Interviewer: This site mixes oily side chains with charged ones, so a binder must cover a hydrophobic helical surface while accommodating nearby lysine, arginine and aspartate. Which proteins are involved?

Designer: The target is the B12-binding N-terminal domain-containing protein from Alkalibaculum bacchi, paired with an 88-residue minibinder. All structures and effects of substitutions are computed predictions, not measurements.

Interviewer: The target sequence is: MKTIGVKNNECIVDYDELSKVVGNLDKDQIIHICQGFVNGDLDDDMKEVFIKAMKDGVDRVTKRFECGEYNIKDIIFMRDILDKVMKMIEVAMYRSSF

The starting binder is: MREKVRELVRILRRLARNFDDSPEAARELLRAYRLFFDIFASGGPETEEEAEALVDAYIEQRGGRGRAYEEERRRFLEAWREYRRRRQ

Computed backbone of the complex, before any changes:
């Protein structure tokens, strides 16, 4: 079990939750969680855990594509979501940690 | 340059503005995001050469050109250099 940040306010996201949300291509939840990442006060270790959870989410999408659960339109949808996420992550990188 | 970074750069350049609707292109896109997050989960590029190759491929893949490209490139490399100094 891994926890991404423990905070007084918000942006406490379980590693498995983020991975599942990404794997499900839940656009609104992915954007919401990533907004919390950008606005949060995560140290470098927690940022790395966040990025690793994103990777595990993409691994789930890959498996679903390979087994036929997701089709090419789903992968194009993933691209649309993740292009937004990567722009948000760039903002967080300028703040201090990358 | 690490093979993971070289492979990601290669994929990004192949996918730049020419994503077709084939299963092969979809697999390459999935691999590109997996590589990107894998590299950045472990601290990102490790050398100037890696950082330059990654940022150039990433901006080009998104269609970045001209002054905006040069500005984004400069900001990324400056941020990355600061990060490397802080992590020493």
């Amino acid at each position: 079990m891994k926890t991404i940040g423990v905070k007084n306010n918000e942006c406490i996201v379980d590693y498995d939750e983020l991975s599942k949300v990404v794997g499900n291509l839940d656009k609104d939840q992915i954007i919401h969680i990533c907004q919390g990442f950008v606005n949060g006060d995560l140290d470098d270790d927690m940022k790395e855990v966040f990025i690793k959870a994103m990777k595990d989410g993409v691994d789930r999408v890959t498996k679903r594509f390979e087994c036929g659960e997701y089709n090419i339109k789903d992968i194009i949808f993933m691209r649309d979501i993740l292009d937004k996420v990567m722009k948000m992550i760039e903002v967080a990188m300028y703040r201090s940690s990358f | 340059m690490r093979e993971k970074v070289r492979e990601l750069v290669r994929i990004l350049r192949r996918l730049a503005r020419n994503f077709d609707d084939s299963p092969e292109a979809a697999r390459e896109l999935l691999r590109a995001y997996r590589l990107f997050f894998d590299i950045f989960a472990s601290g990102g590029p490790e050398t100037e050469e890696e950082a330059e190759a990654l940022v150039d491929a990433y901006i080009e893949q998104r269609g970045g050109r001209g002054r905006a490209y040069e500005e984004e490139r400069r900001r990324f490399l400056e941020a990355w250099r600061e990060y490397r100094r802080r992590r020493q």

Could F19→Y, F37→N and Q61→R give the binder a tighter hold?

Designer: No, a far looser hold is predicted. On binder helix 2, F37 lies against target I51, M54, K55, V58 and I89, whereas asparagine reaches only M54 and K55. A small polar group probably suits this oily patch poorly. Binder Y19 hydrogen-bonds to target R79, and binder R61 pairs with target D83, though close to R79's like charge.

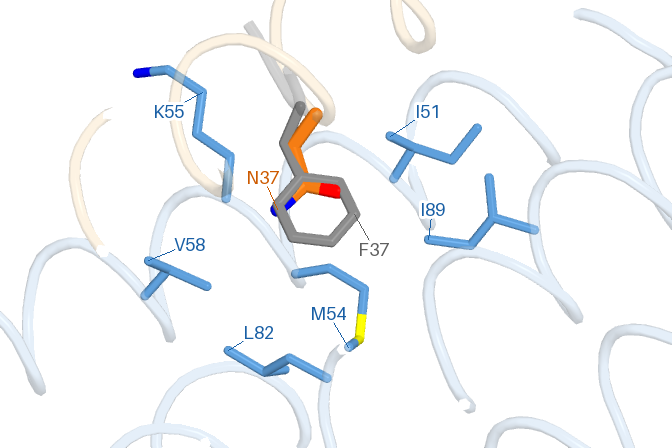
Binder F37→N, old side chain gray and new orange, with target I51, M54, K55, V58, L82 and I89 in blue. The close-ups each come from a single predicted structure, whose polar contacts are dashed; the description keeps to bonds found in a majority of the models.

Interviewer: Do F19→Y, A41→Q and F76→A make the starting binder less effective?

Designer: Yes, less effective in the prediction. Binder A41 fits against target I51 and K52; glutamine trades that for a hydrogen bond to target K55. Binder Y19 and A76 make no lasting contact. The lost packing may outweigh the new bond.

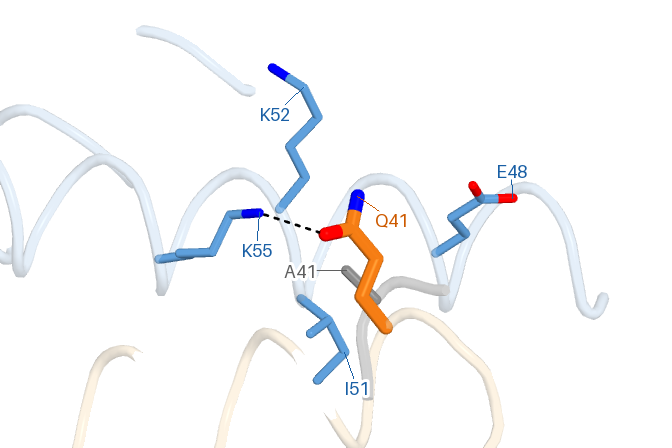
Binder A41→Q beside target E48, I51, K52 and K55.

Interviewer: Do P23→E, R34→F and F40→Y hurt binding?

Designer: No, they are predicted to help, and this becomes the best design so far. All sit on helix 2. Position 23 moves from target I72 to F65. Position 34 gives up a salt bridge with target D59 to rest on K55, whose long carbon chain can support a ring. Position 40, which only grazed target I51, now packs against I51 and Y94. The credit cannot be divided among them.

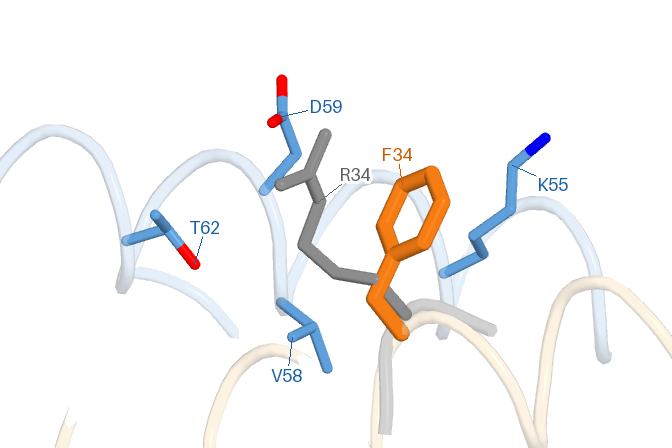
Binder R34→F beside target K55, V58, D59 and T62.

Interviewer: Does adding R10→E, D38→E and Q61→A improve or worsen binding?

Designer: Neither; the prediction looks neutral, and they are not kept. Binder positions 10 and 61 have no steady target partner before or after. Binder E38 still touches target K55 but lacks the salt bridge that the shorter aspartate makes.

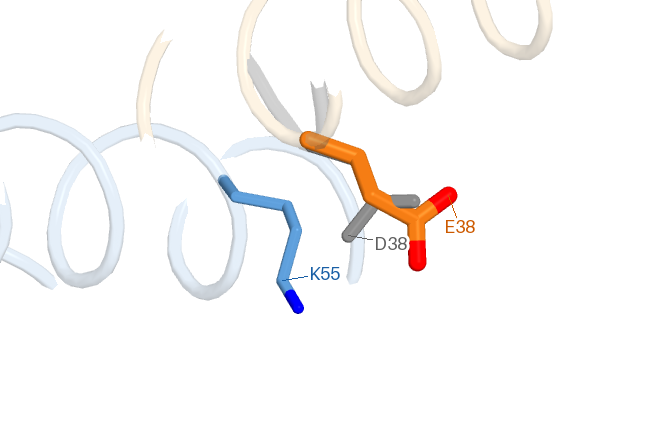
Binder D38→E beside target K55.

Interviewer: Judge the variant with F19→D and Y40→W: does binding drop?

Designer: No, predicted binding holds steady, so the best design so far stands. Binder loop position 19 lets go of target R79. Binder W40 stays on target I51 and hydrogen-bonds to Y94 instead of packing against it. These effects may be small or may cancel.

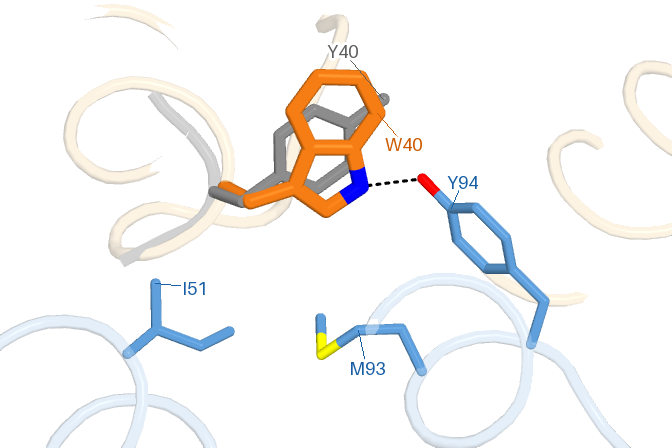
Binder Y40→W with target I51, M93 and Y94.

Interviewer: Could D38→E, A79→Y and Y83→V tighten the hold?

Designer: No, the modelled hold is looser. On binder helix 4, Y83 covers target M93 and Y94, and the shorter valine loses both, a plausible cost. Binder position 79 meets target Y94 either way, and binder E38 again lacks the salt bridge.

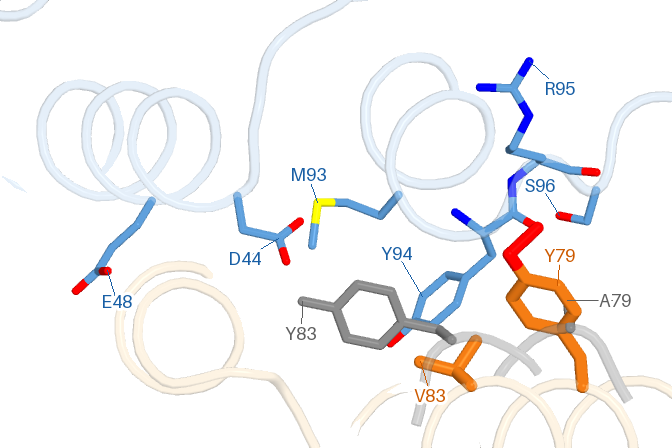
Binder A79→Y and Y83→V near target M93, Y94, R95 and S96.

Interviewer: Do F36→M, D38→E and Q61→A render the binder less effective?

Designer: No, it is predicted to be more effective, and all three carry forward. Binder M36 touches target M86 as phenylalanine did, and binder F37 and Y40 now reach M86 too, while Y33 leaves it. The other two substitutions appeared in a neutral variant, so I suspect that flexible methionine lets its neighbours settle, though it is not isolated here.

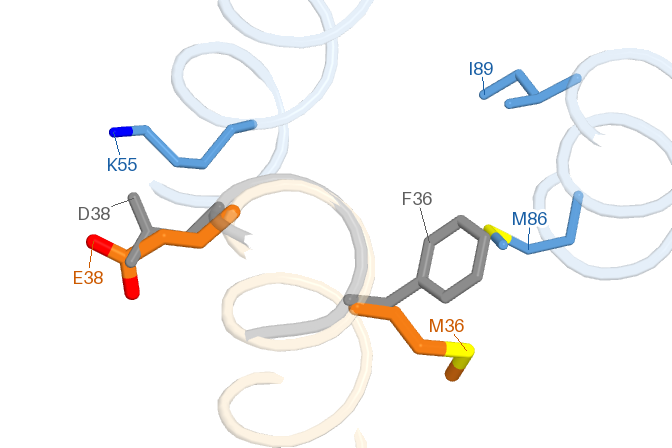
Binder D38→E and F36→M with target K55, M86 and I89.

Interviewer: Do Y33→Q, M36→W and R86→N hurt binding?

Designer: Yes, predicted binding suffers badly. Binder Y33 lies against target V58, M78, R79 and L82 and hydrogen-bonds to D83. Glutamine loses V58, M78 and that bond, and the binder shifts on the target. Binder W36 still meets target M86, and binder N86 meets target S97. Both the missing ring at 33 and the added bulk at 36 could contribute.

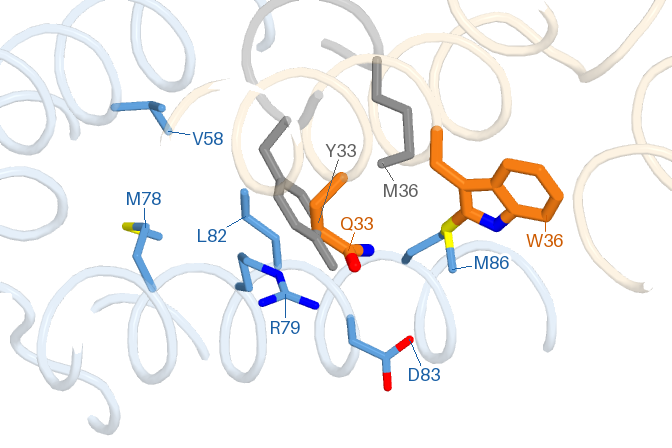
Binder Y33→Q and M36→W with target V58, M78, R79, L82, D83 and M86.

Interviewer: Can you tell me whether F34→R, M36→K and S42→E improve or worsen binding?

Designer: They worsen it in the model. Binder R34 regains its salt bridge with target D59 but sits near the positive K55. Binder K36 brings a charge beside the oily target M86, and binder E42 finds no partner. Either positive charge may be unwelcome. Binder Y58 also loses its contacts with target D83 and M86.

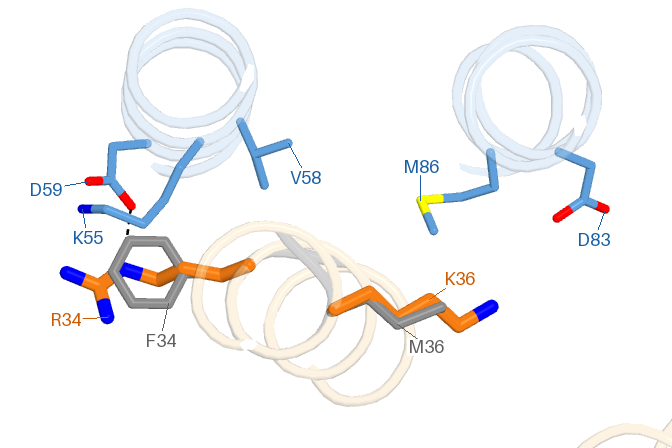
Binder F34→R and M36→K near target K55, D59 and M86.

Interviewer: Could E23→K, Y33→W and P45→F give a tighter hold?

Designer: No, a much looser one is expected. Binder W33 keeps target M78, R79 and L82 but loses V58 and the hydrogen bond to D83. Contacts at binder positions 23 and 45 hardly change, which suggests that a larger ring cannot replace tyrosine's shape and hydroxyl.

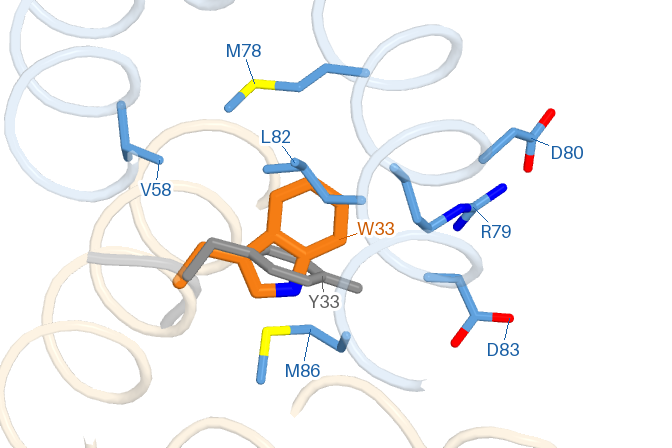
Binder Y33→W among target V58, M78, R79, L82 and D83.

Interviewer: Do E38→Q, Y83→F and R87→Y leave the binder less effective?

Designer: Yes, by the prediction. Without its hydroxyl, binder position 83 loses target Y94 and only brushes M93. Binder position 87 swaps a salt bridge with target D44 for a hydrogen bond, while binder Q38 stays on target K55. Helix 4 may be less well anchored.

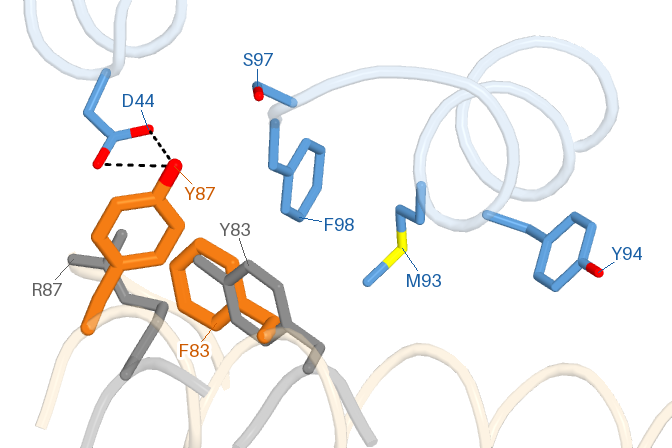
Binder Y83→F and R87→Y near target D44, M93 and Y94.

Interviewer: Do R10→E and F37→M hurt binding?

Designer: No, they help computed binding, and both join the best design so far. Binder M37 retains target I51, M54, K55, L82, M86 and I89, giving up V58 and V85, while binder Y40 gains target I89. Binder position 10 remains out of contact, so the likelier explanation is that methionine stays oily while adapting better than a rigid ring.

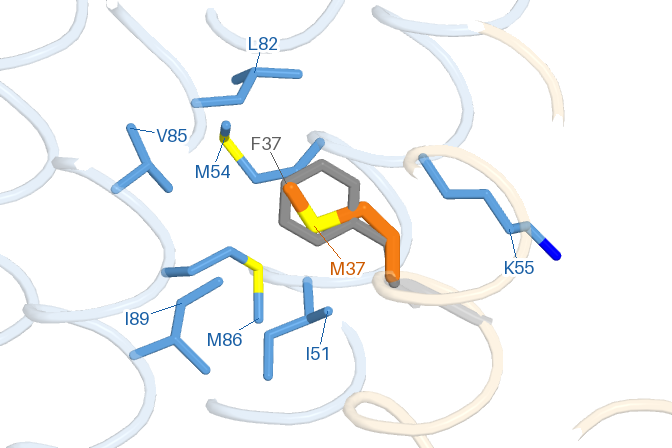
Binder F37→M among target I51, M54, K55, L82, V85, M86 and I89.

Interviewer: Do S22→T, L30→F and F76→W improve or worsen binding?

Designer: They worsen predicted binding greatly. Binder L30 nestles among target V61, T62, F65, I75 and M78. Phenylalanine instead meets V58, M78 and L82, and the binder repositions, perhaps because the ring does not fit leucine's space. Binder W76 spreads over more of the target and could also drive the shift; binder T22 still only skims target I72.

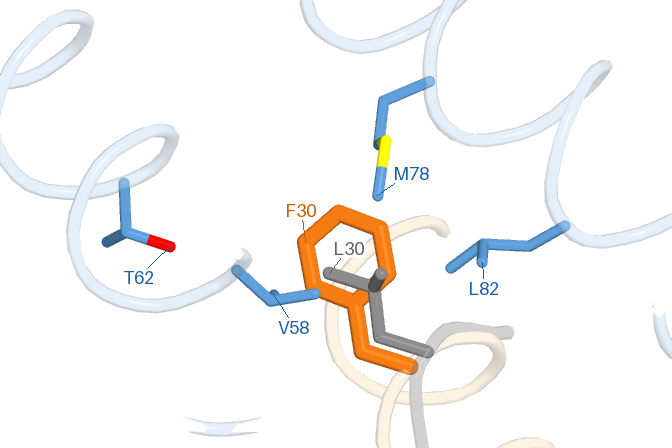
Binder L30→F, with the old binder laid onto the new pose, beside target V58, T62, M78 and L82.

Interviewer: Judge Y40→D with F76→Y: does binding drop?

Designer: Yes, it drops in the model. Binder Y40 spans target I51, M86, I89, M93 and Y94. Aspartate keeps only I51 and M86, and its new salt bridge with target R95 apparently does not repay the lost coverage. Binder position 76 also moves from target E90 and Y94 to M93.

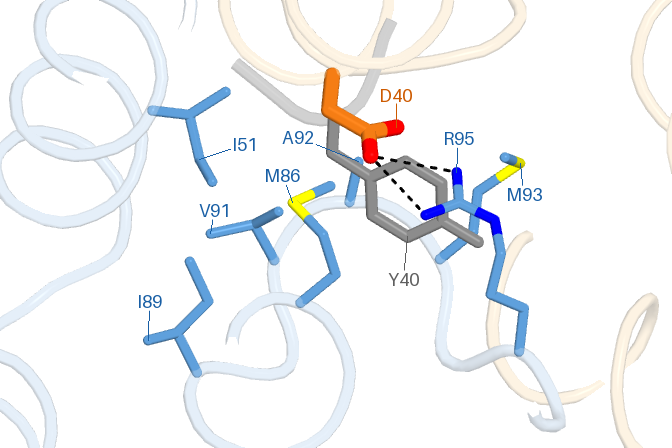
Binder Y40→D with target I51, M86, I89, M93 and R95.

Interviewer: Could F34→W, E38→S and Y83→F tighten the hold?

Designer: No, the predicted hold is far looser. Binder W34 stays on target K55 and adds a hydrogen bond to D59, binder S38 scarcely reaches K55, and binder F83 keeps target M93 and Y94. Binder L30, M37 and Y40 each lose some packing, but the contacts do not readily explain so large a fall.

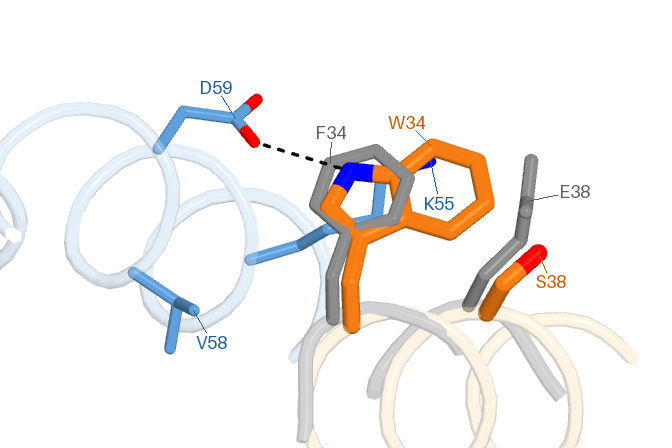
Binder F34→W and E38→S beside target K55, V58 and D59.

Interviewer: Do E23→S, F34→I and R86→I render the binder less effective?

Designer: Yes, it is predicted to be far less effective. Binder position 23 nearly loses target F65, and binder F19, R27 and L29 lose target I76, F65 and I75, respectively. Binder I34 keeps target K55 and adds V58, and binder I86 reaches target S97. Loosening near the start of helix 2 may outweigh those gains.

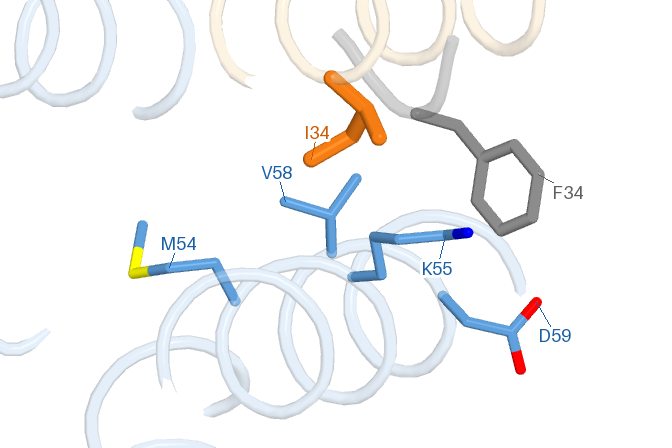
Binder F34→I with target M54, K55, V58 and D59.

Interviewer: Which design is best overall?

Designer: The one carrying R10→E, P23→E, R34→F, F36→M, F37→M, D38→E, F40→Y and Q61→A. It is predicted to bind far better than the start, with a confidently modelled interface.

Its sequence is: MREKVRELVEILRRLARNFDDSEEAARELLRAYFLMMEIYASGGPETEEEAEALVDAYIEARGGRGRAYEEERRRFLEAWREYRRRRQ

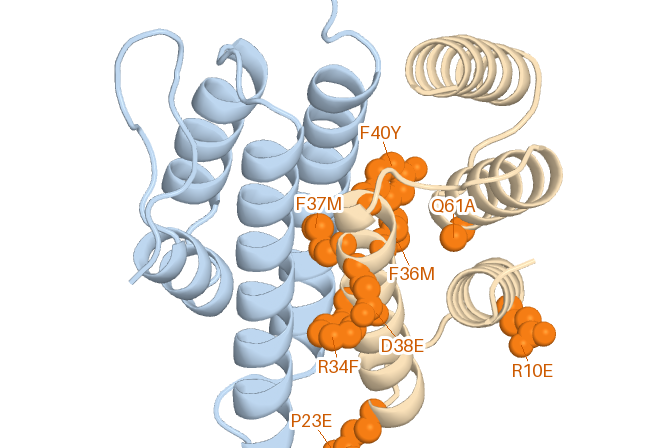
The final complex, target pale blue and binder pale orange, with side chains that differ from the start as orange spheres.

Interviewer: What does this target want from a binder?

Designer: The predictions favor a largely hydrophobic helix 2, though each preference is inferred from grouped substitutions. Binder L30 fits beside target F65 and I75, and binder Y33 combines packing with a hydrogen bond to target D83. Flexible methionines at 36 and 37 suit the surface around target M86. Phenylalanine at 34 rests on target K55, and tyrosine at 40, or possibly tryptophan, links target I51 and Y94. On helix 4, they favor binder Y83 against target M93 and Y94, and binder R87 paired with target D44.

They disfavor small polar residues at binder positions 37 and 40, lysine or tryptophan at 36, extra bulk at 30, and replacing Y33. A new salt bridge or hydrogen bond seldom appears to compensate for disturbing this hydrophobic core.